Substitutions in a minibinder against HPr

The target was the phosphotransferase system phosphocarrier protein HPr from Spirochaetaceae.

Target sequence: MREKTITLTNPKGIHARPSAMILKTAENYQSSIQLIKEGEVADAGDIMAILSLGAMHGDEITIRADGPDEDAAIEHLLEVFARRFDDD

Starting binder: SSEEELKRAEKKLKEFEKTQKKEVKEIAKYLKENIGEKYAKRLKELYKFFLNSVKKLRKKKLSPKERAKSIEKLIERYAFAFKTFLEYVKLENQ

Backbone model:
Amino acid sequence: MREKTITLTNPKGIHARPSAMILKTAENYQSSIQLIKEGEVADAGDIMAILSLGAMHGDEITIRADGPDEDAAIEHLLEVFARRFDDD
Amino acid sequence: SSEEELKRAEKKLKEFEKTQKKEVKEIAKYLKENIGEKYAKRLKELYKFFLNSVKKLRKKKLSPKERAKSIEKLIERYAFAFKTFLEYVKLENQ
């Protein structure tokens, strides 16, 4: 199991496009992937769970991956967050 | 006072819950009739996430000041989540 905590820097937060990107990124991996905000856990394979986080600019998000490809999953998701979901 | 702050926050939460319940019902009907029943079901699911979050918050042992702050954050979280869901539906159906 790997975890990394980041602060959300994109101005619009995890709105519709980032939510879809997180979902599609997570689909590439066998590992169980979760987003955690203020104790609330969202399965990254569940679009409704991601949306329900209501994650906004400045929120801390913990990305947790557990499985055979957990390192690759974490690295890919960290990159997606670091590039701010390629948000305009 | 912290007690008055909490009372105001709880009133805001009750009003938000009531308003969102009405809007979810109206928008779910629109989605079911015009876009797709799955989106109506998903919107109702999001409202259930909200209610469950309220329930979890009520179970937490918090000071009045902490509870008021948590209520305000929960309202902000779900106002954003409901807005984002509608944007997501729009994006998927362009």

All structures and binding effects here were predictions from modelled interfaces, not measurements.

1. After E87→F in the binder, predicted affinity stood below that of the starting design, our first reference. The glutamate on helix 3 had only grazed the target's H15 and A16, yet with phenylalanine the complex could not be modelled with confidence. This edge of the interface may have been unsuited to a bulky, nonpolar ring.

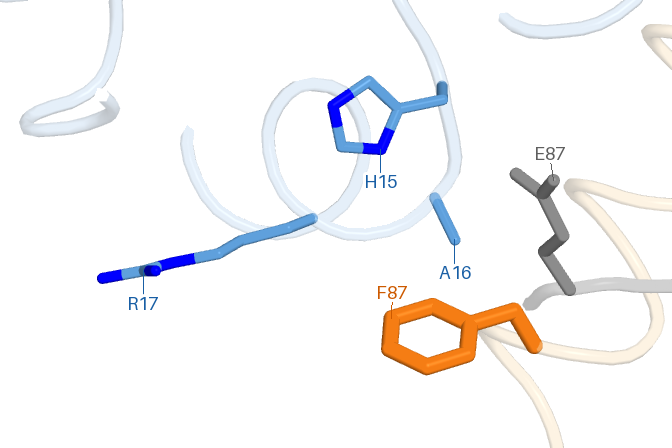
E87→F beside the target's H15, A16 and R17, with the old side chain gray, the new one orange and target residues blue. Here and below, any dashes link polar atoms that lie close in one sampled model; the text counts only contacts that most of the models share.

2. Our calculations indicated that L46→R disfavored complex formation. The leucine on helix 2 had rested against the target's S52, and the variant had no reliable placement. Arginine presumably brought too much length and charge to a close packing contact.

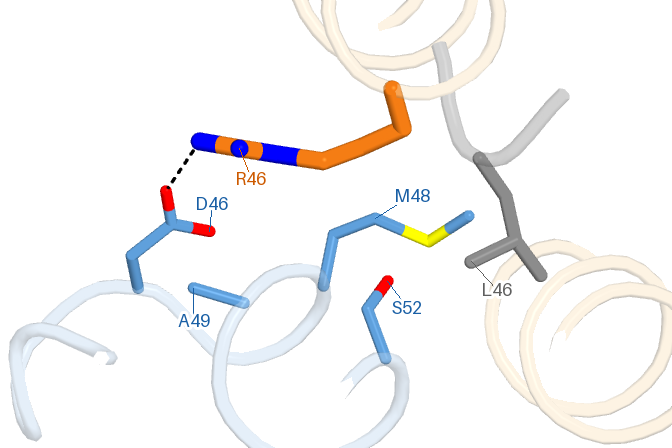
L46→R near the target's D46, M48, A49 and S52.

3. When the binder took on E76→R + T84→Q, the predicted result was a loss of binding. On helix 3, E76 had touched the target's M56, and T84 its H15, A16 and L51. The new arrangement was uncertain, so either the charge reversal or the longer side chain at 84 could have been responsible.

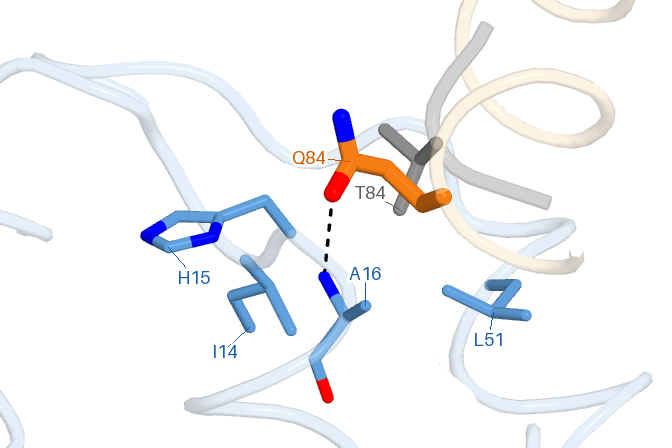
T84→Q with the target's I14, H15, A16 and L51.

4. When we made R42→L + R77→V, predicted binding went down. R42 had lain against the target's M48, while R77 had packed on its L53 and hydrogen-bonded to the backbone of S52 and L53. No convincing complex emerged. Valine could not supply those bonds, a plausible cost, although the two substitutions were not separated.

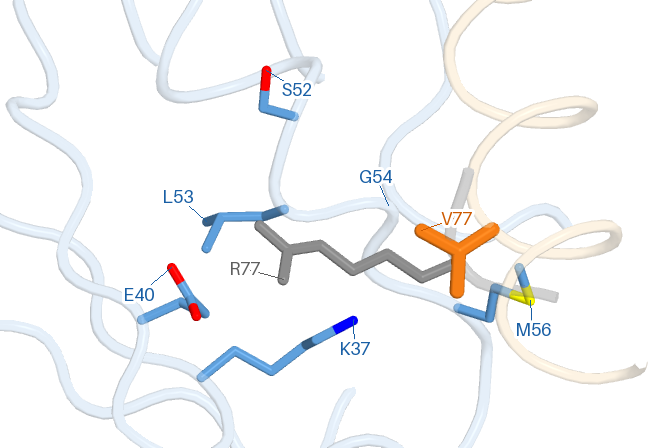
R77→V with the target's K37, E40, S52, L53, G54 and M56.

5. With K73→R installed, the design was predicted to be a superior binder, and it became the reference. The lysine on helix 3 had formed a salt bridge with the target's E38, and arginine bridged both E38 and D59. Its broad guanidinium group seemed to suit this acidic pair well enough to offset the nearby positive charge of the target's K37.

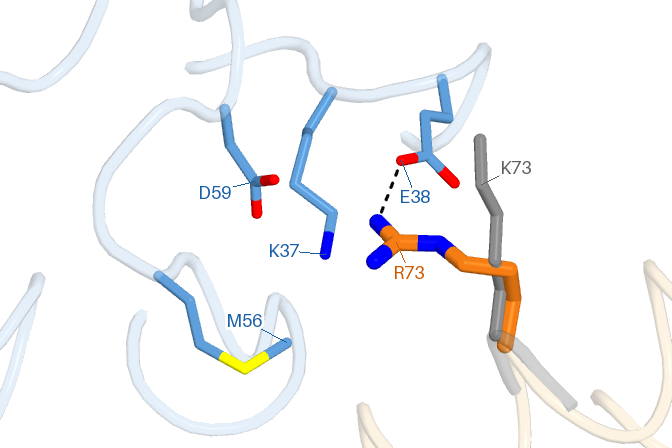
K73→R among the target's K37, E38, M56 and D59.

6. Under F80→L + E87→S, computed affinity moved sharply downward. The F80 ring had covered the target's I14, H15, G54 and M56, whereas E87 had only brushed H15 and A16. The variant found no dependable fit. Leucine may have underfilled that broad patch, though the serine could also have contributed.

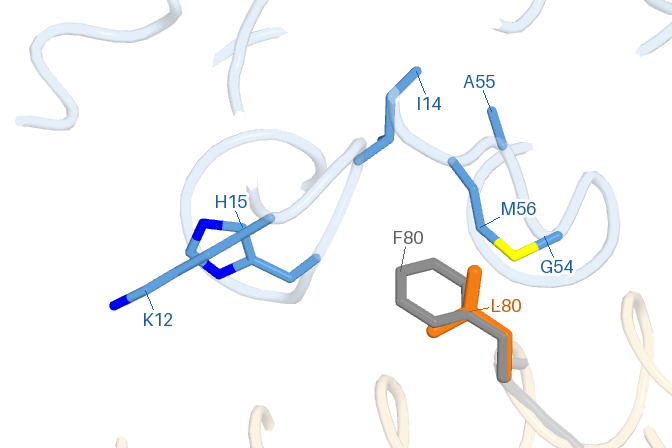
F80→L, laid onto the earlier design's pose, with the target's K12, I14, H15, G54, A55 and M56.

7. Predicted affinity after R42→A + E76→D + F85→L + L91→P stood far below that of the reference. R42 and F85 had shared the target's M48, F85 had also met L51, E76 had met M56, and L91 had reached A16 and R17. The binding geometry was now unresolved. Smaller side chains probably gave up packing, and proline may have disturbed the end of helix 3.

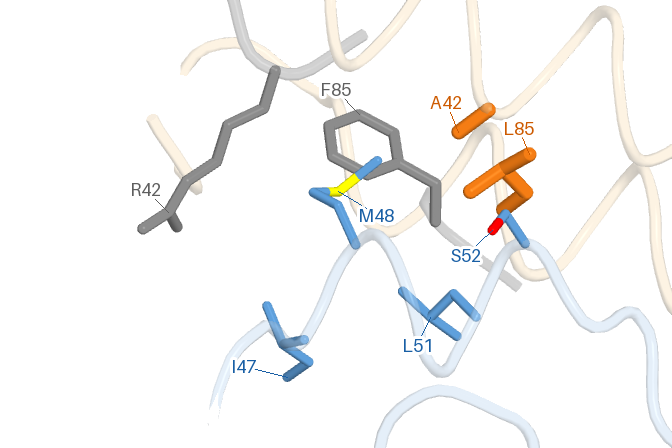
F85→L + R42→A around the target's I47, M48, L51 and S52.

8. Our calculations indicated that E45→R + F85→Q + Y88→N + L91→I strongly disfavored complex formation. Between them, E45, F85 and Y88 had covered the target's I47, M48 and L51, with L91 on its A16 and R17. No trustworthy model resulted. Putting polar amides in place of two aromatic rings on a hydrophobic surface was a likely cause, though not an isolated one.

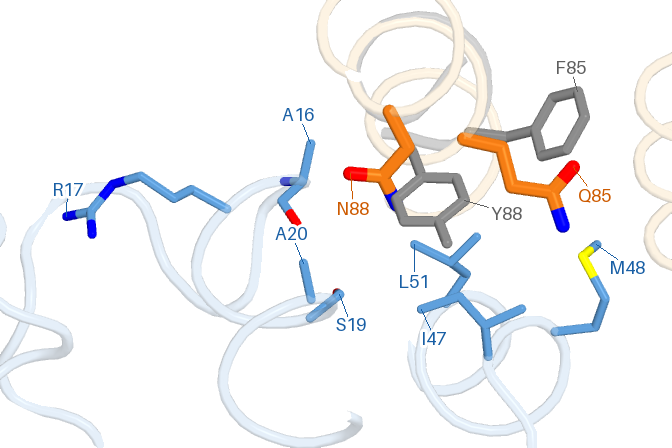
Y88→N + F85→Q, laid onto the earlier design's pose, with the target's A16, R17, S19, A20, I47, M48 and L51.

9. When the binder took on R77→F, the predicted result was a large loss of binding. Arginine had hydrogen-bonded to the backbone of the target's S52 and packed against L53, and the variant could not be placed with any assurance. This single substitution suggested that hydrophobic bulk could not replace a flexible hydrogen-bond donor here.

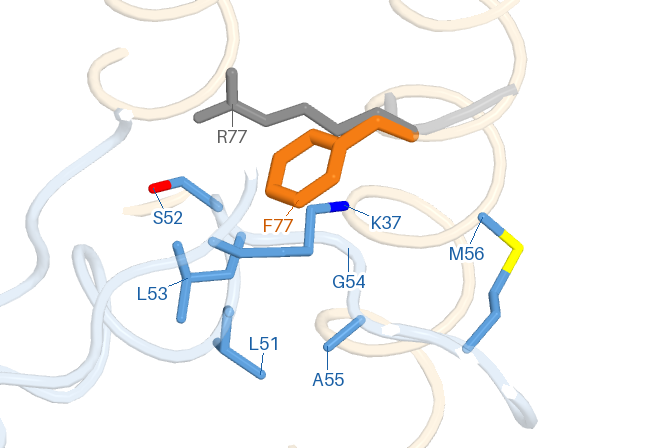
R77→F, laid onto the earlier design's pose, with the target's K37, L51, S52, L53, G54, A55 and M56.

10. When we made E10→L + F49→Y, predicted binding went up, and both were carried forward. Position 10 on helix 1 had no lasting contact with the target before or after. On helix 2, tyrosine lay against the target's M48 and S52 just as phenylalanine had, so the contacts left the gain unexplained.

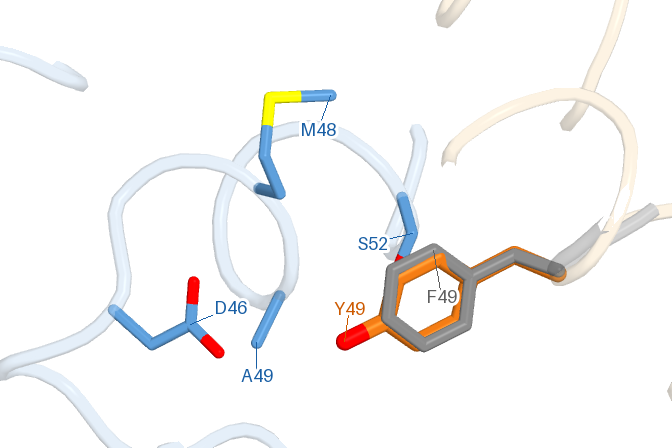
F49→Y beside the target's D46, M48, A49 and S52.

11. With E45→R + A81→T installed, the design was predicted to be a much inferior binder. E45 had packed on the target's M48 near the like-charged D46, and A81 had skimmed its L51, S52 and G54. Arginine might have relieved that repulsion, yet no credible complex formed. Perhaps branched threonine crowded the surface, but E45→R, also present in variant 8, remained a suspect.

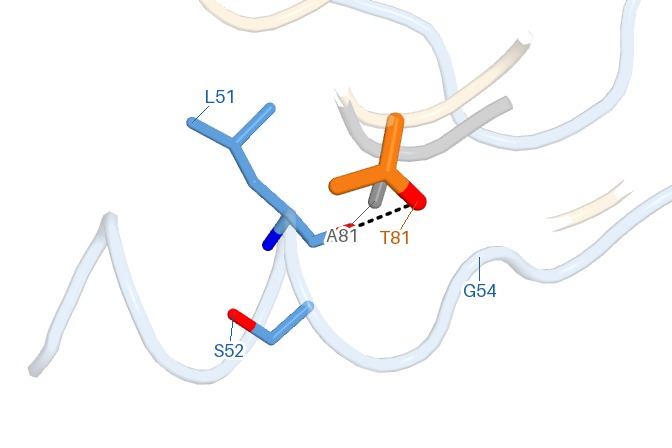
A81→T facing the target's L51, S52 and G54.

12. Under F50→L + T84→S, computed affinity moved upward, giving a new reference. Neither residue at 50 engaged the target steadily. Serine at 84 kept threonine's contact with the target's H15 and lost the one with L51, while the binder's Y88 gained the target's A16. Removing a methyl group may have let helix 3 settle differently, although F50→L could have shared the credit.

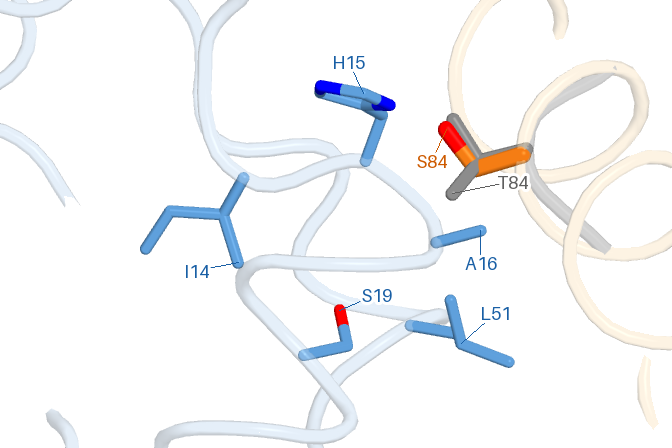
T84→S with the target's I14, H15, A16, S19 and L51.

13. Predicted affinity after Q20→V + I35→V + S70→R + L91→M stood above that of the reference, and all four were kept. Positions 20, 35 and 70 made no persistent target contact in either form. Leucine at 91 had by then touched only the target's R17, and methionine reached A16 as well. Its flexible chain may have fitted better, but it was not tested alone.

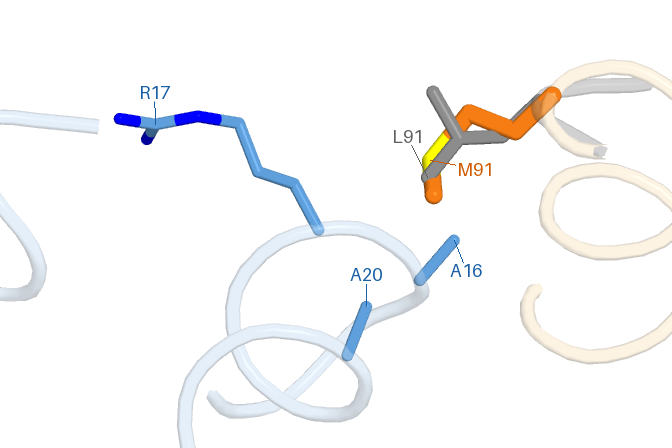
L91→M against the target's A16, R17 and A20.

14. Our calculations indicated that I71→V + R77→G strongly disfavored complex formation. Position 71 stayed out of the interface. Glycine at 77 gave up the hydrogen bond to the target's S52 backbone and the packing on L53, merely brushing G54 and M56. Those losses, and perhaps a looser helix, apparently outweighed any relief from repulsion by the target's K37.

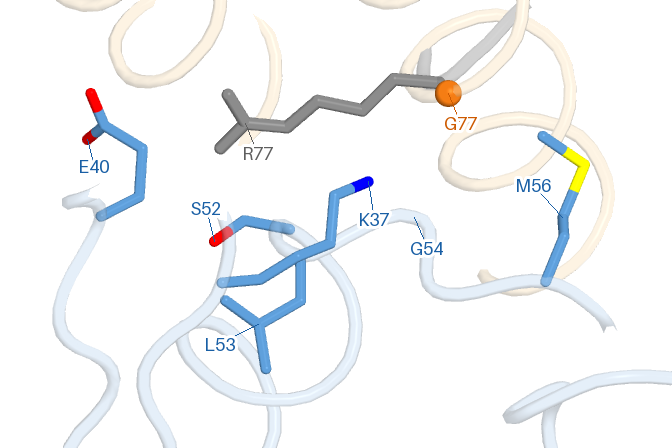
R77→G with the target's K37, E40, S52, L53, G54 and M56.

15. When the binder took on E15→K + R42→L + R77→G + Y88→F, the predicted result was a steep loss of binding. Position 15 made no regular target contact, and L42 still met the target's M48. Phenylalanine at 88 kept the target's I47 but lost A16 and L51, and G77 again lacked arginine's contacts. The binder's Y49 picked up the target's A49, which seemed too little to compensate.

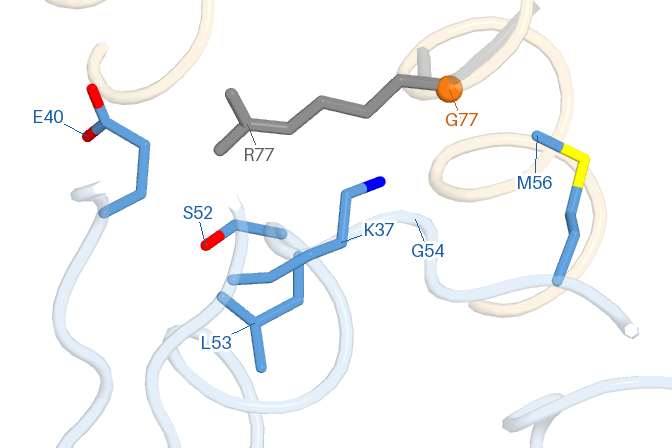
R77→G in this variant, near the target's K37, E40, S52, L53, G54 and M56.

16. When we made R42→L + S53→I, predicted binding went down markedly. Leucine retained the target's M48, and position 53 on helix 2, previously unengaged, now pressed on its E40. The binder's Y49 gained the target's M48 and A49, and R77 gained G54, so more contact did not mean a better design. Isoleucine may have shielded the E40 carboxylate from water, or the charge at 42 may have mattered.

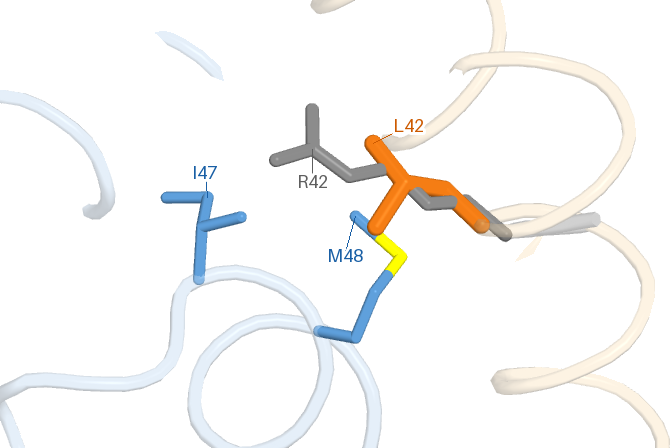
R42→L beside the target's I47 and M48.

17. With S53→I + R77→G installed, the design was predicted to be a far inferior binder. Isoleucine again met the target's E40, and glycine again lost its S52 and L53. The binder's Y78 formed a hydrogen bond to that S52 backbone, but this apparently could not make up for the two substitutions.

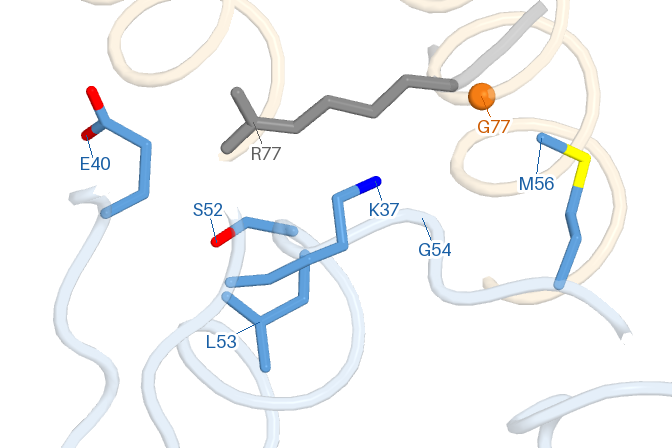
R77→G in this variant, alongside the target's K37, E40, S52, L53, G54 and M56.

The best design overall was variant 13, with a confidently modelled interface and far better predicted binding than the start. It carried E10→L + Q20→V + I35→V + F49→Y + F50→L + S70→R + K73→R + T84→S + L91→M.

Final binder: SSEEELKRALKKLKEFEKTVKKEVKEIAKYLKENVGEKYAKRLKELYKYLLNSVKKLRKKKLSPKERAKRIERLIERYAFAFKSFLEYVKMENQ

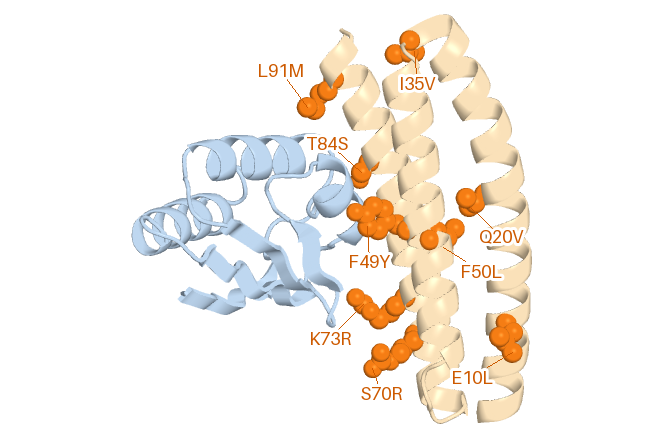
The final complex, with the target pale blue, the binder pale orange and side chains that differ from the start as orange spheres.

The predictions favored a binder that covered the target's nonpolar surface with helices 2 and 3. Aromatic F80 lay over the target's G13 to H15, G54 and M56, while F85 and Y88 covered its I47, M48 and L51. Binder R42, E45, L46 and Y49 lined the target's M48 and S52. The favored design had small residues at 81 and 84 and methionine at 91, though those preferences came from combined substitutions.

The clearest polar preferences were arginine at 73, for the target's E38 and D59, and arginine at 77, for its S52 backbone. Binder K56 paired with the target's E40, and E87 hydrogen-bonded to its H15. The predictions argued against replacing R77, putting arginine at 46 or placing phenylalanine at 87. Less directly, they disfavored shrinking the aromatics at 80, 85 and 88, removing R42, or setting isoleucine at 53 against the target's E40.